Side-chain substitutions in a minibinder against a Photobacterium DUF2218 domain-containing protein

The surface covered by the binder on its target, a DUF2218 domain-containing protein from Photobacterium, was a stretch of beta strands bordered by loops and helices. It presented aliphatic and aromatic side chains among polar and charged ones. The binder was a 78-residue helical miniprotein. All structures and binding changes described here were computed by a model that predicts and rates each variant's interface, and none was measured.

Target sequence: MAKVHISQLHHTFQRALTDMVAGEAIEARTFKKDRGIVVLKQDVDYFIFKQFGFDNKTLTFDSVGLLKQLKKAIAKEFPRSNMAWIVHFEGVTLIETLSADHSPQPSLF

Starting binder sequence: NEDEEEEEELERRGFRIIERFADRLLKRVPKGSEAARRIRRALERFKKGYKAGNFEKATEDFIREIQRVIEEIKREAQ

Predicted starting complex, target first:
């Protein structure tokens, strides 16, 4: 779990998308962790996007559409945030298990 | 206006992405299998919901069903 400045959040997602493999996911949450964005790579150029907070939606995108959507979602869910919590996951099939399972991850037990 | 136009573009792109992905999955499962039937049904329901103007709900329902199908395929392959 890492902190990323909001001004770098879109770029953080952009870099991660180039390195992700199927089953990997990235979650960004506000400081209070009550709002956030999850991206899961399901297959080649097929991503599942989940937004929770002010808006609640689950959609699919390719990489181009995803980056456009992330810009809008970051603005919506992090309007007064300075930092975001970033968590990386592997071996994920069901995106819904991410929102149910976390608090800050699991590196210890 | 520009926001509506952009949203419609994203929805059309989303529709094509879902169609393409479902077609890809169907090629990877046995013809006549339960998995194949579920994928086709999920796609049919998605298209119906999309035509009815319910893109976001139709997409969410499709994702939920397809991810469960994929999970079951993986479990059976173990």
């Amino acid at each position: 779990m890492a902190k990323v400045h909001i001004s770098q959040l879109h770029h953080t997602f952009q870099r991660a998308l180039t390195d992700m493999v199927a089953g990997e996911a990235i979650e960004a949450r506000t400081f209070k962790k009550d709002r956030g964005i999850v991206v899961l790579k399901q297959d080649v150029d097929y991503f599942i996007f989940k937004q929770f907070g002010f808006d609640n939606k689950t959609l699919t995108f390719d990489s181009v559409g995803l980056l456009k959507q992330l810009k809008k979602a970051i603005a919506k869910e992090f309007p007064r945030s300075n930092m975001a919590w970033i968590v990386h996951f592997e071996g994920v099939t069901l995106i819904e298990t991410l929102s149910a399972d976390h608090s800050p991850q699991p590196s210890l037990f | 206006n520009e926001d509506e136009e952009e949203e419609e573009e994203l929805e059309r792109r989303g529709f094509r992405i879902i169609e393409r992905f479902a077609d890809r999955l169907l090629k990877r499962v046995p013809k006549g299998s339960e998995a194949a039937r579920r994928i086709r049904r999920a796609l049919e329901r998605f298209k119906k919901g999309y035509k009815a103007g319910n893109f976001e709900k139709a997409t969410e329902d499709f994702i939920r069903e397809i991810q469960r199908v994929i999970e079951e395929i993986k479990r059976e392959a173990q």

In the starting complex, binder helix 1 lay against target Asp43, Tyr46 and Thr60 to Asp62. Helix 3 crossed target Gln42, Ile48 and Lys57 to Thr60 and reached Thr93 to Ile95. Each mutant carried substitutions in the binder and was compared with the template, the best design up to that point.

The first mutant, I18L, altered a helix 1 isoleucine that rested against target Thr60. Its predicted effect on binding was a large impairment. Leu18 only grazed target Tyr46 and Thr60. Leucine is the same size as isoleucine but branches farther from the backbone, so shape may have mattered, although this small change in contacts did not explain so large a loss.

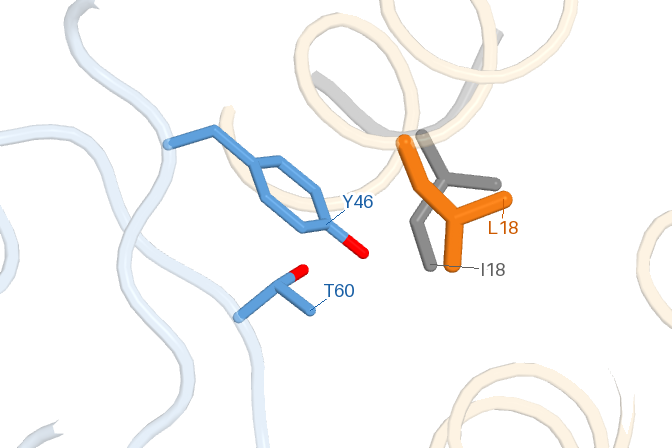
The I18L substitution beside target Tyr46 and Thr60, with the old side chain in gray, the new one in orange and target residues in blue. Only one of the repeated predictions is pictured each time, with dashes for its possible hydrogen bonds; a bond that most other predictions lack is treated as absent in the text.

R24Y/R64S replaced Arg24, which formed a salt bridge with target Asp43, and Arg64, which had only marginal contact with target Glu96. The pair was computed to be unfavorable. Tyr24 lay against Asp43 and hydrogen-bonded to it, while Ser64 remained peripheral. Binder Arg28 also lost its bridge to Asp43. Removing positive charge near acidic target residues may have been costly, but neither substitution was tested alone.

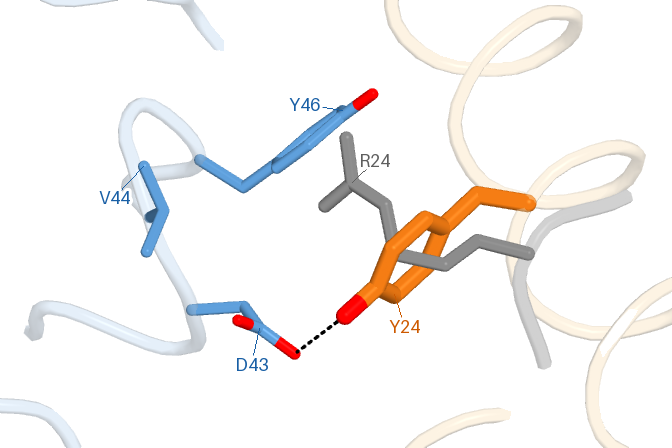
R24Y with target Asp43, Val44 and Tyr46.

T59Y/I63F changed helix 3, where Thr59 touched target Leu59 and Ile63 sat on target Ile48, Thr58, Leu59 and Thr60. This variant was predicted to bind far worse. It could not be placed reliably on the target, so its contacts were unknown. The aromatic rings were plausibly too bulky for the space between the helix and the strands.

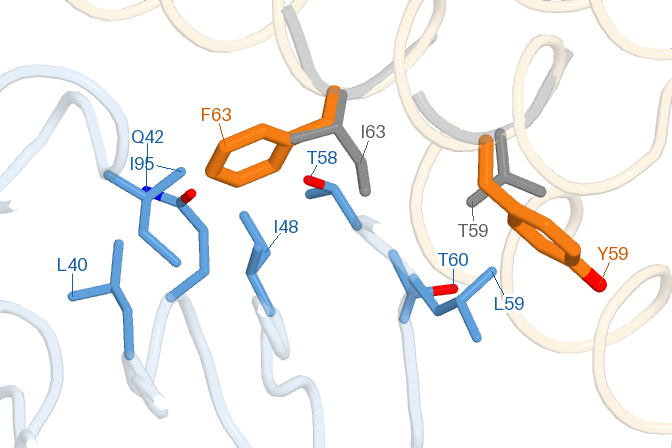
T59Y/I63F laid onto the template's pose, with target residues including Ile48, Thr58, Leu59 and Thr60.

In F21W/E71A, the residues replaced were Phe21, which lay against target Asp43 and Tyr46, and Glu71, which contacted target Leu94. After these substitutions, the binder's expected affinity was on a par with the template's, and they were not retained. Trp21 packed against target Gln42 and Tyr46, and Ala71 scarcely reached Thr93 and Leu94. Position 21 seemed to accept a larger ring, although opposing effects could have cancelled.

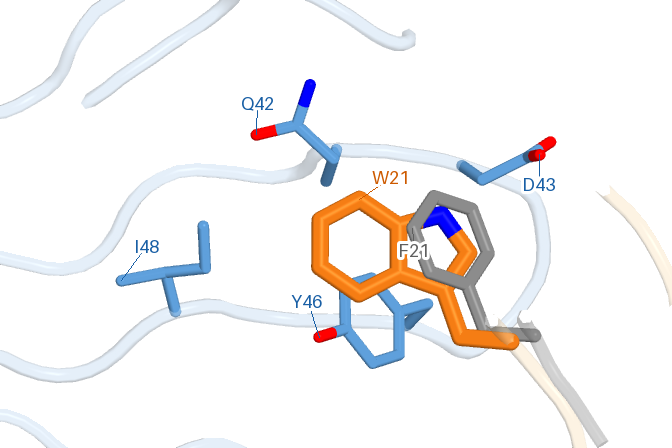
F21W with target Gln42, Asp43, Tyr46 and Ile48.

I17H/I63Y exchanged Ile17, which nestled against target Tyr46, Phe61 and Asp62, together with Ile63 over the target strands. The variant was dropped, with much weaker predicted binding. The model found no dependable binding arrangement. Polar rings probably fitted poorly at one or both of these aliphatic sites, and the result resembled that of the earlier mutant with a ring at position 63.

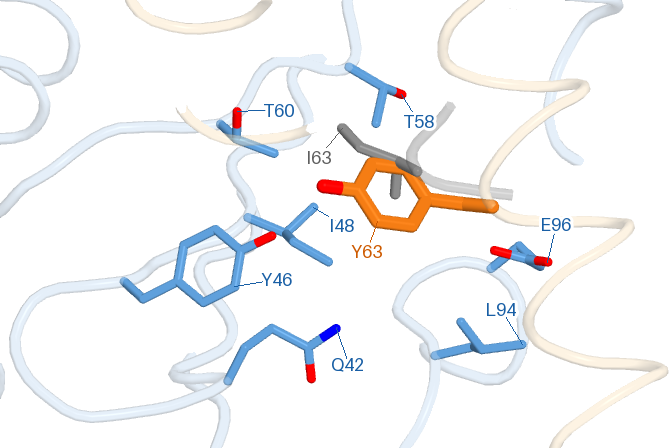
I63Y with target residues including Gln42, Tyr46, Ile48, Thr58 and Thr60.

I63M/I70A put a flexible chain in place of the strand-facing Ile63 and truncated Ile70, which contacted target Gln42 and Thr93. The model indicated a severe impairment of binding. The binder shifted, Met63 met target Gln42 and Tyr46 in place of the former partners, and Ala70 made no lasting contact. Binder Thr59 left target Leu59, and binder Arg28 lost its salt bridge. One or both isoleucines apparently helped to hold helix 3 in register.

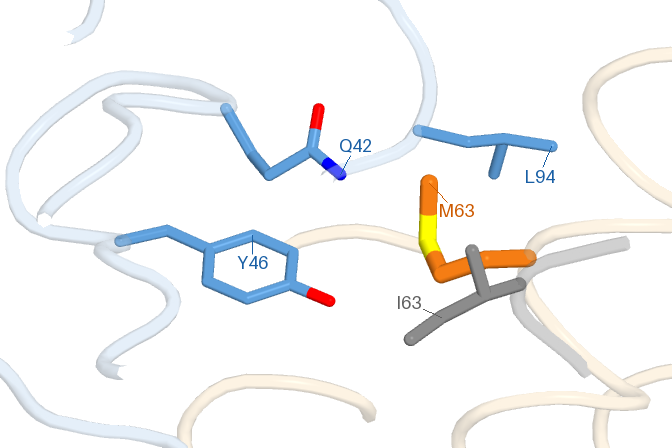
I63M with target Gln42, Tyr46 and Leu94, the old binder laid onto the new pose.

I18V/Q67E shortened Ile18, next to target Thr60, and placed a charge at position 67. Binder Gln67 had packed against target Ile48 and Leu94 and hydrogen-bonded to Gln42 and the backbone of Thr93 and Ile95. The combination was unfavorable in the prediction. Val18 hardly reached Thr60. Glu67 kept the Leu94 contact and the Ile95 bond but lost the other bonds and lay near target Glu96. Charge repulsion, the loss of the amide donor and looser packing at position 18 could each have contributed.

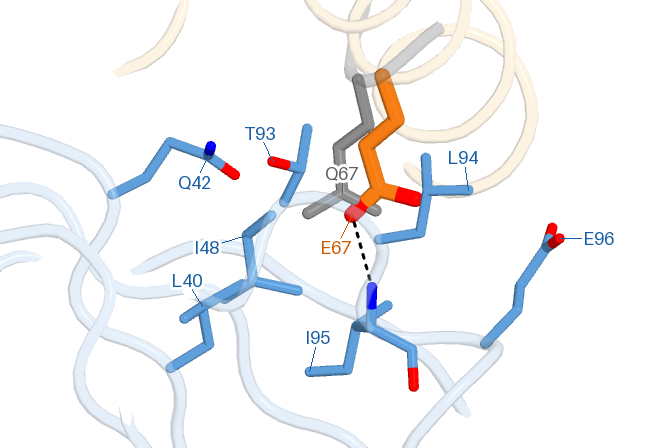
Q67E with target residues including Gln42, Thr93, Leu94, Ile95 and Glu96.

E71L replaced only the helix 3 glutamate that leaned on target Leu94. For this variant, the modelled interface bound better, and it became the template. Leu71 covered both Thr93 and Leu94 of the target, and binder Gln67 gained packing against target Gln42. A nonpolar side chain likely suited this loop better than a carboxylate, while reaching farther than the alanine tried earlier.

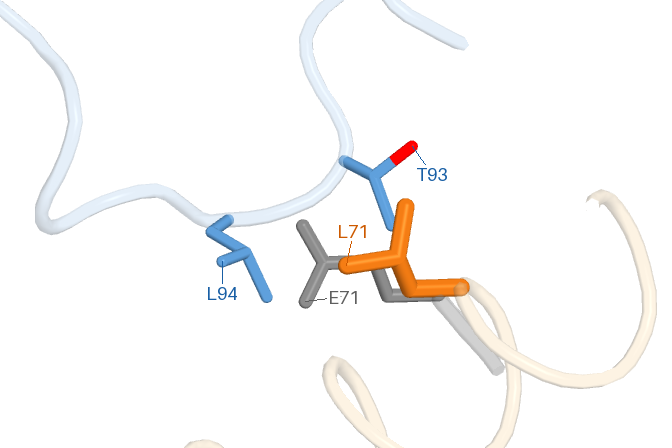
E71L with target Thr93 and Leu94.

F21H/Q67E altered the ring lying on target Asp43 and Tyr46 and the glutamine bonded to target Gln42, Thr93 and Ile95. The binder showed parity in predicted affinity with the template, which stayed in place. His21 kept the ring's contacts and added packing and a hydrogen bond to Gln42. Glu67 again held the Ile95 backbone bond. Histidine may have made up for the Gln42 bond lost at position 67, or the earlier loss with glutamate may have owed more to I18V.

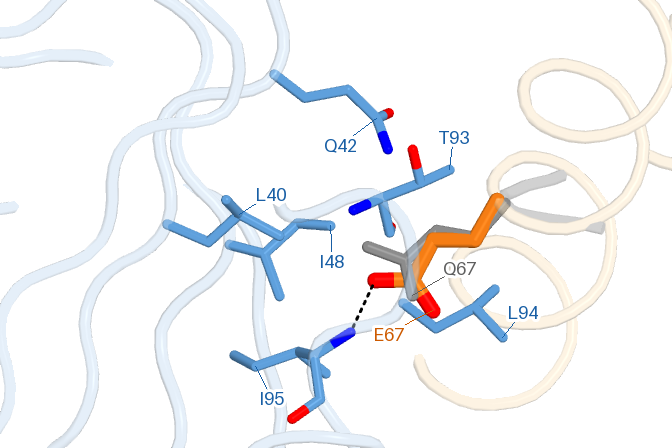
Q67E with target Leu40, Gln42, Ile48, Thr93, Leu94 and Ile95.

R24M removed an arginine that, in this template, bridged to target Asp43 and hydrogen-bonded to the backbone of target Val44. The variant brought neither gain nor loss in computed binding and was set aside. Met24 simply rested against Asp43, and binder Leu10 picked up contacts with target Gly65 and Lys68. The salt bridge appeared dispensable, as is common for ion pairs that compete with water.

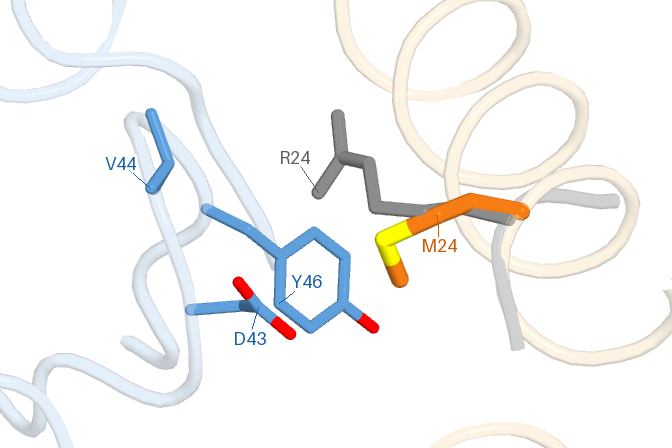
R24M with target Asp43, Val44 and Tyr46.

Q67M exchanged the amide bonded to target Gln42 and the Thr93 and Ile95 backbone for a nonpolar chain of similar length. A large impairment of binding was predicted. Met67 still touched target Gln42, Thr93 and Leu94 but formed no hydrogen bonds, and the salt bridge from binder Arg68 to target Glu96 disappeared. Filling the space was apparently insufficient. The bond to the Ile95 backbone, which glutamate had preserved, may have been especially important.

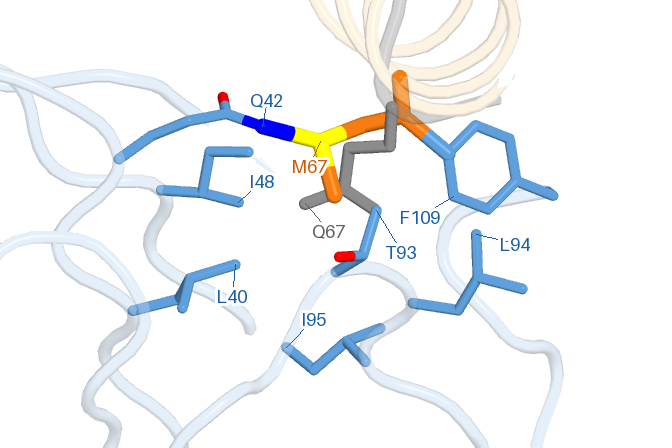
Q67M with target residues including Gln42, Ile48, Thr93, Leu94 and Ile95.

I17V/R24V shortened Ile17, on target Tyr46, Phe61 and Asp62, and Arg24, on target Asp43 and Val44. The pair was computed to be favorable and was carried forward with E71L as the new template. Val17 kept the same partners, whereas Val24 had no persistent target contact. Binder Leu10 gained target Gly65 and Lys68, and binder Phe21 gained target Gln42. Smaller side chains may have let helix 1 settle more closely, but the two substitutions were not separated.

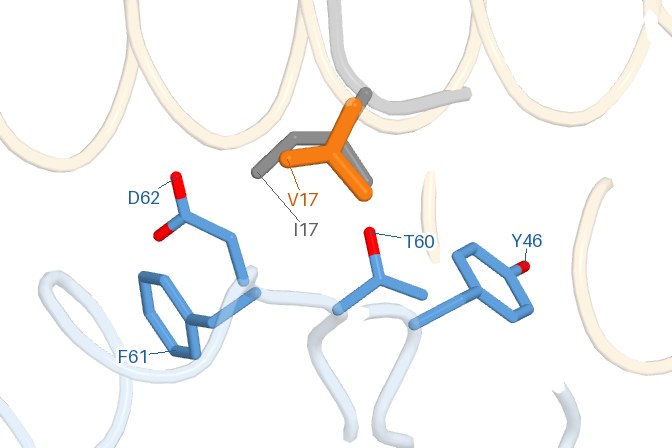
I17V with target Tyr46, Thr60, Phe61 and Asp62.

E6Y/L71Q changed Glu6, which only brushed target Lys68 and Lys72, and Leu71, which covered target Thr93 and Leu94. The resulting interface was predicted to bind much worse. Tyr6 packed against Lys68 and bonded to its backbone, but Gln71 retained only Thr93, and binder Ile70 and Lys74 both lost their hold on that threonine. A weakened grip on the loop was the likely cause, consistent with the benefit of E71L, although a cost from Tyr6 could not be excluded.

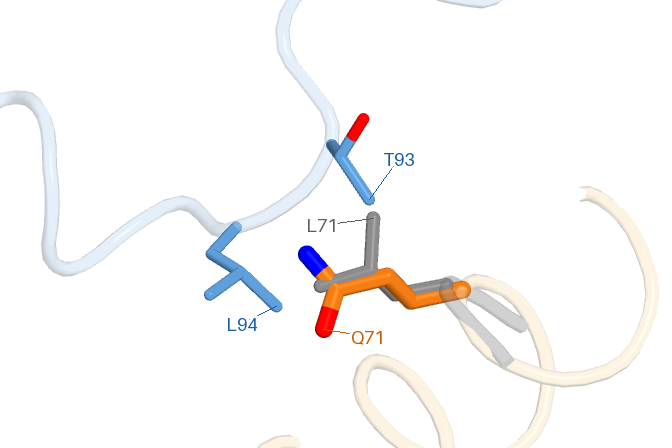
L71Q with target Thr93 and Leu94.

F21L removed the aromatic ring spanning target Gln42, Asp43 and Tyr46. After this substitution, the binder showed a large loss in expected affinity relative to the template. Leu21 reached only Tyr46, and binder Gln67 no longer packed against target Gln42 or Ile95. Because mutants with tryptophan or histidine here had been tolerated, the site seemed to need a flat ring more than hydrophobicity alone.

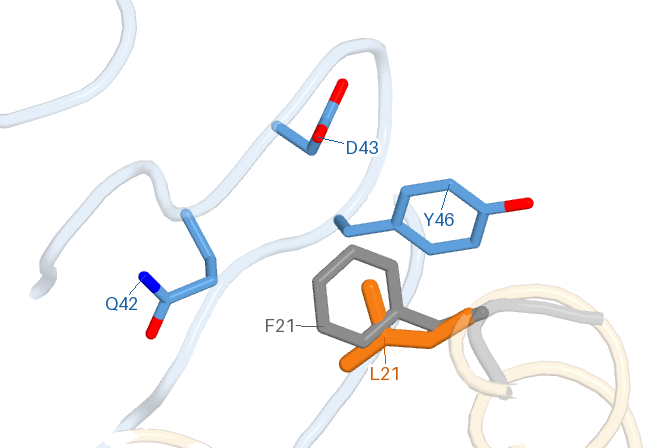
F21L with target Gln42, Asp43 and Tyr46.

L10E/F15K introduced charges at Leu10, which contacted target Phe61, Gly65 and Lys68, and at Phe15, which made no regular contact with the target. The variant was no better and no worse in predicted binding and was not kept. Glu10 formed a salt bridge with target Lys72, while Lys15 stayed out of the interface. The ion pair may have roughly repaid the lost packing.

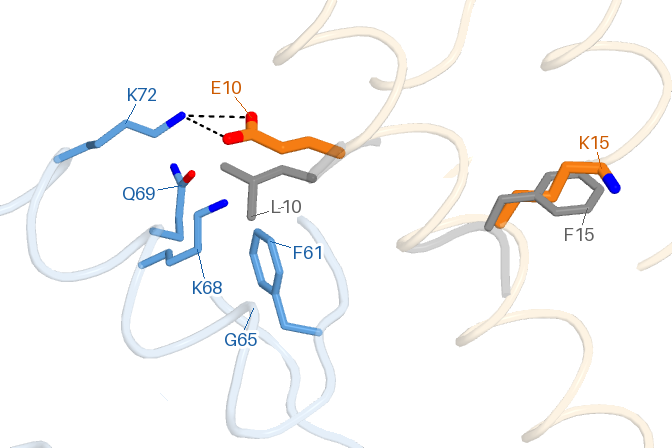
L10E/F15K with target Phe61, Gly65, Lys68, Gln69 and Lys72.

V24R/F55Y restored arginine in place of the non-contacting Val24 and added a hydroxyl to Phe55, which lay on target Leu59. The modelled effect on binding was about neutral, leaving the template unchanged. Arg24 regained its bonds to target Asp43 and Val44, and Tyr55 packed as phenylalanine had. The hydroxyl found no target partner, and the recovered salt bridge again seemed to add little.

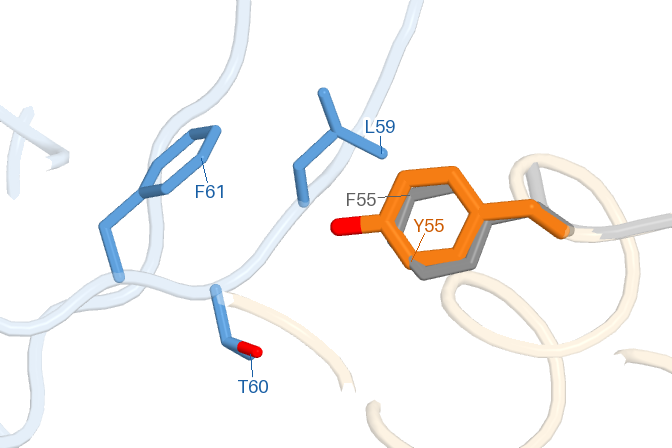
F55Y with target Leu59, Thr60 and Phe61.

F21K placed a flexible cation where the ring had covered target Gln42, Asp43 and Tyr46. The substitution was predicted to be unfavorable. Lys21 formed a salt bridge with Asp43 and lay along Tyr46, but binder Gln67 lost both its hydrogen bond and its packing with target Gln42. The ion pair may explain why lysine cost less than leucine. Both disturbed Gln67, suggesting that the ring also supported the neighboring contacts of helix 3.

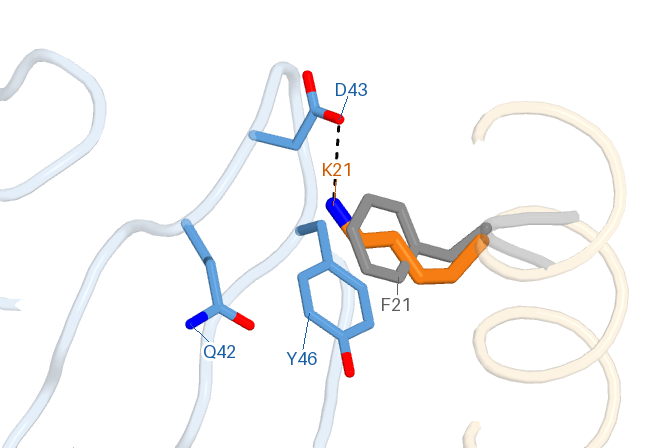
F21K with target Gln42, Asp43 and Tyr46.

V24R/I73A replaced Val24 and Ile73, neither of which consistently touched the target. In the model, this variant bound about as well as the template, and it was not adopted. Arg24 once more engaged target Asp43 and Val44, and Ala73 remained outside the interface. Restoring arginine had now been neutral in two settings, which pointed toward Val17 as the source of the I17V/R24V gain, although each reversion included another substitution.

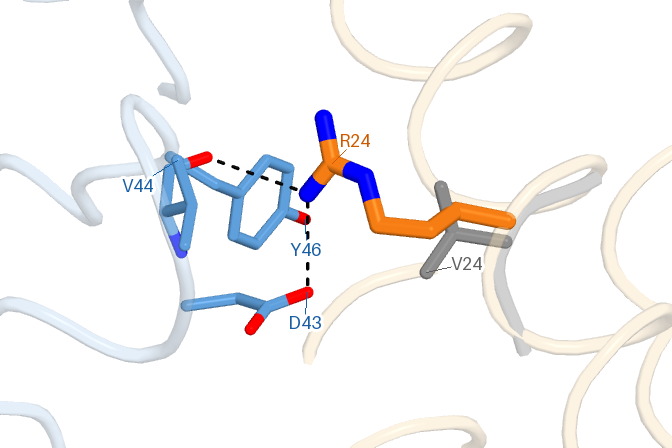
V24R with target Asp43, Val44 and Tyr46.

L10E/I66T changed Leu10, on target Phe61, Gly65 and Lys68, along with Ile66, which had no stable target contact. Predicted affinity afterward was level with that of the template, which was retained. Glu10 bridged to target Lys68 and Lys72, and Thr66 did not engage the target. Position 10 again appeared able to trade nonpolar packing for charge pairing without net benefit.

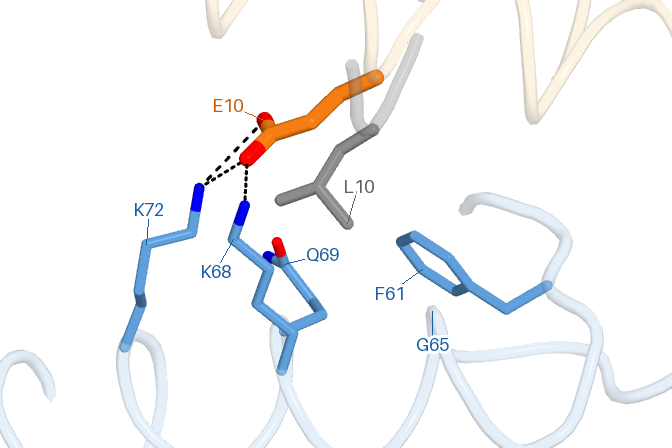
L10E with target Phe61, Gly65, Lys68, Gln69 and Lys72.

The best design overall was I17V/R24V/E71L. It was predicted to bind far better than the starting design, and its interface was modelled with confidence.

Final binder sequence: NEDEEEEEELERRGFRVIERFADVLLKRVPKGSEAARRIRRALERFKKGYKAGNFEKATEDFIREIQRVILEIKREAQ

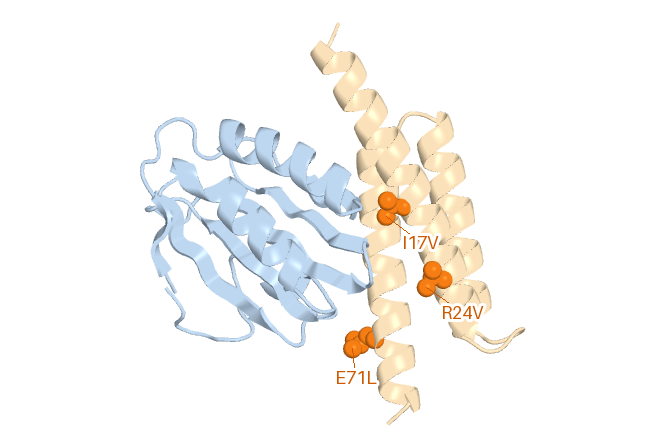
The whole final complex, with the target in pale blue, the binder in pale orange and the I17V/R24V/E71L side chains as orange spheres.

Taken together, the predictions favored compact aliphatic packing around a hydrogen-bonded anchor. On binder helix 3, this meant isoleucine at position 63 over the target strands, glutamine at 67 to bond with target Gln42 and the Thr93 and Ile95 backbone, and leucine at 71 against target Thr93 and Leu94, with binder Ile70 and Lys74 alongside. On helix 1, they favored a small beta-branched residue at 17, isoleucine at 18 and an aromatic ring at 21 against target Tyr46. Binder positions 10 and 24 were more permissive, and salt bridges there brought no evident gain. The changes to avoid, according to the predictions, were leucine at 18, leucine or lysine at 21 and methionine at 67. On the less certain evidence of paired substitutions, the same applied to aromatic or long side chains at 63, rings at 17 or 59, truncation at 70 and glutamine at 71.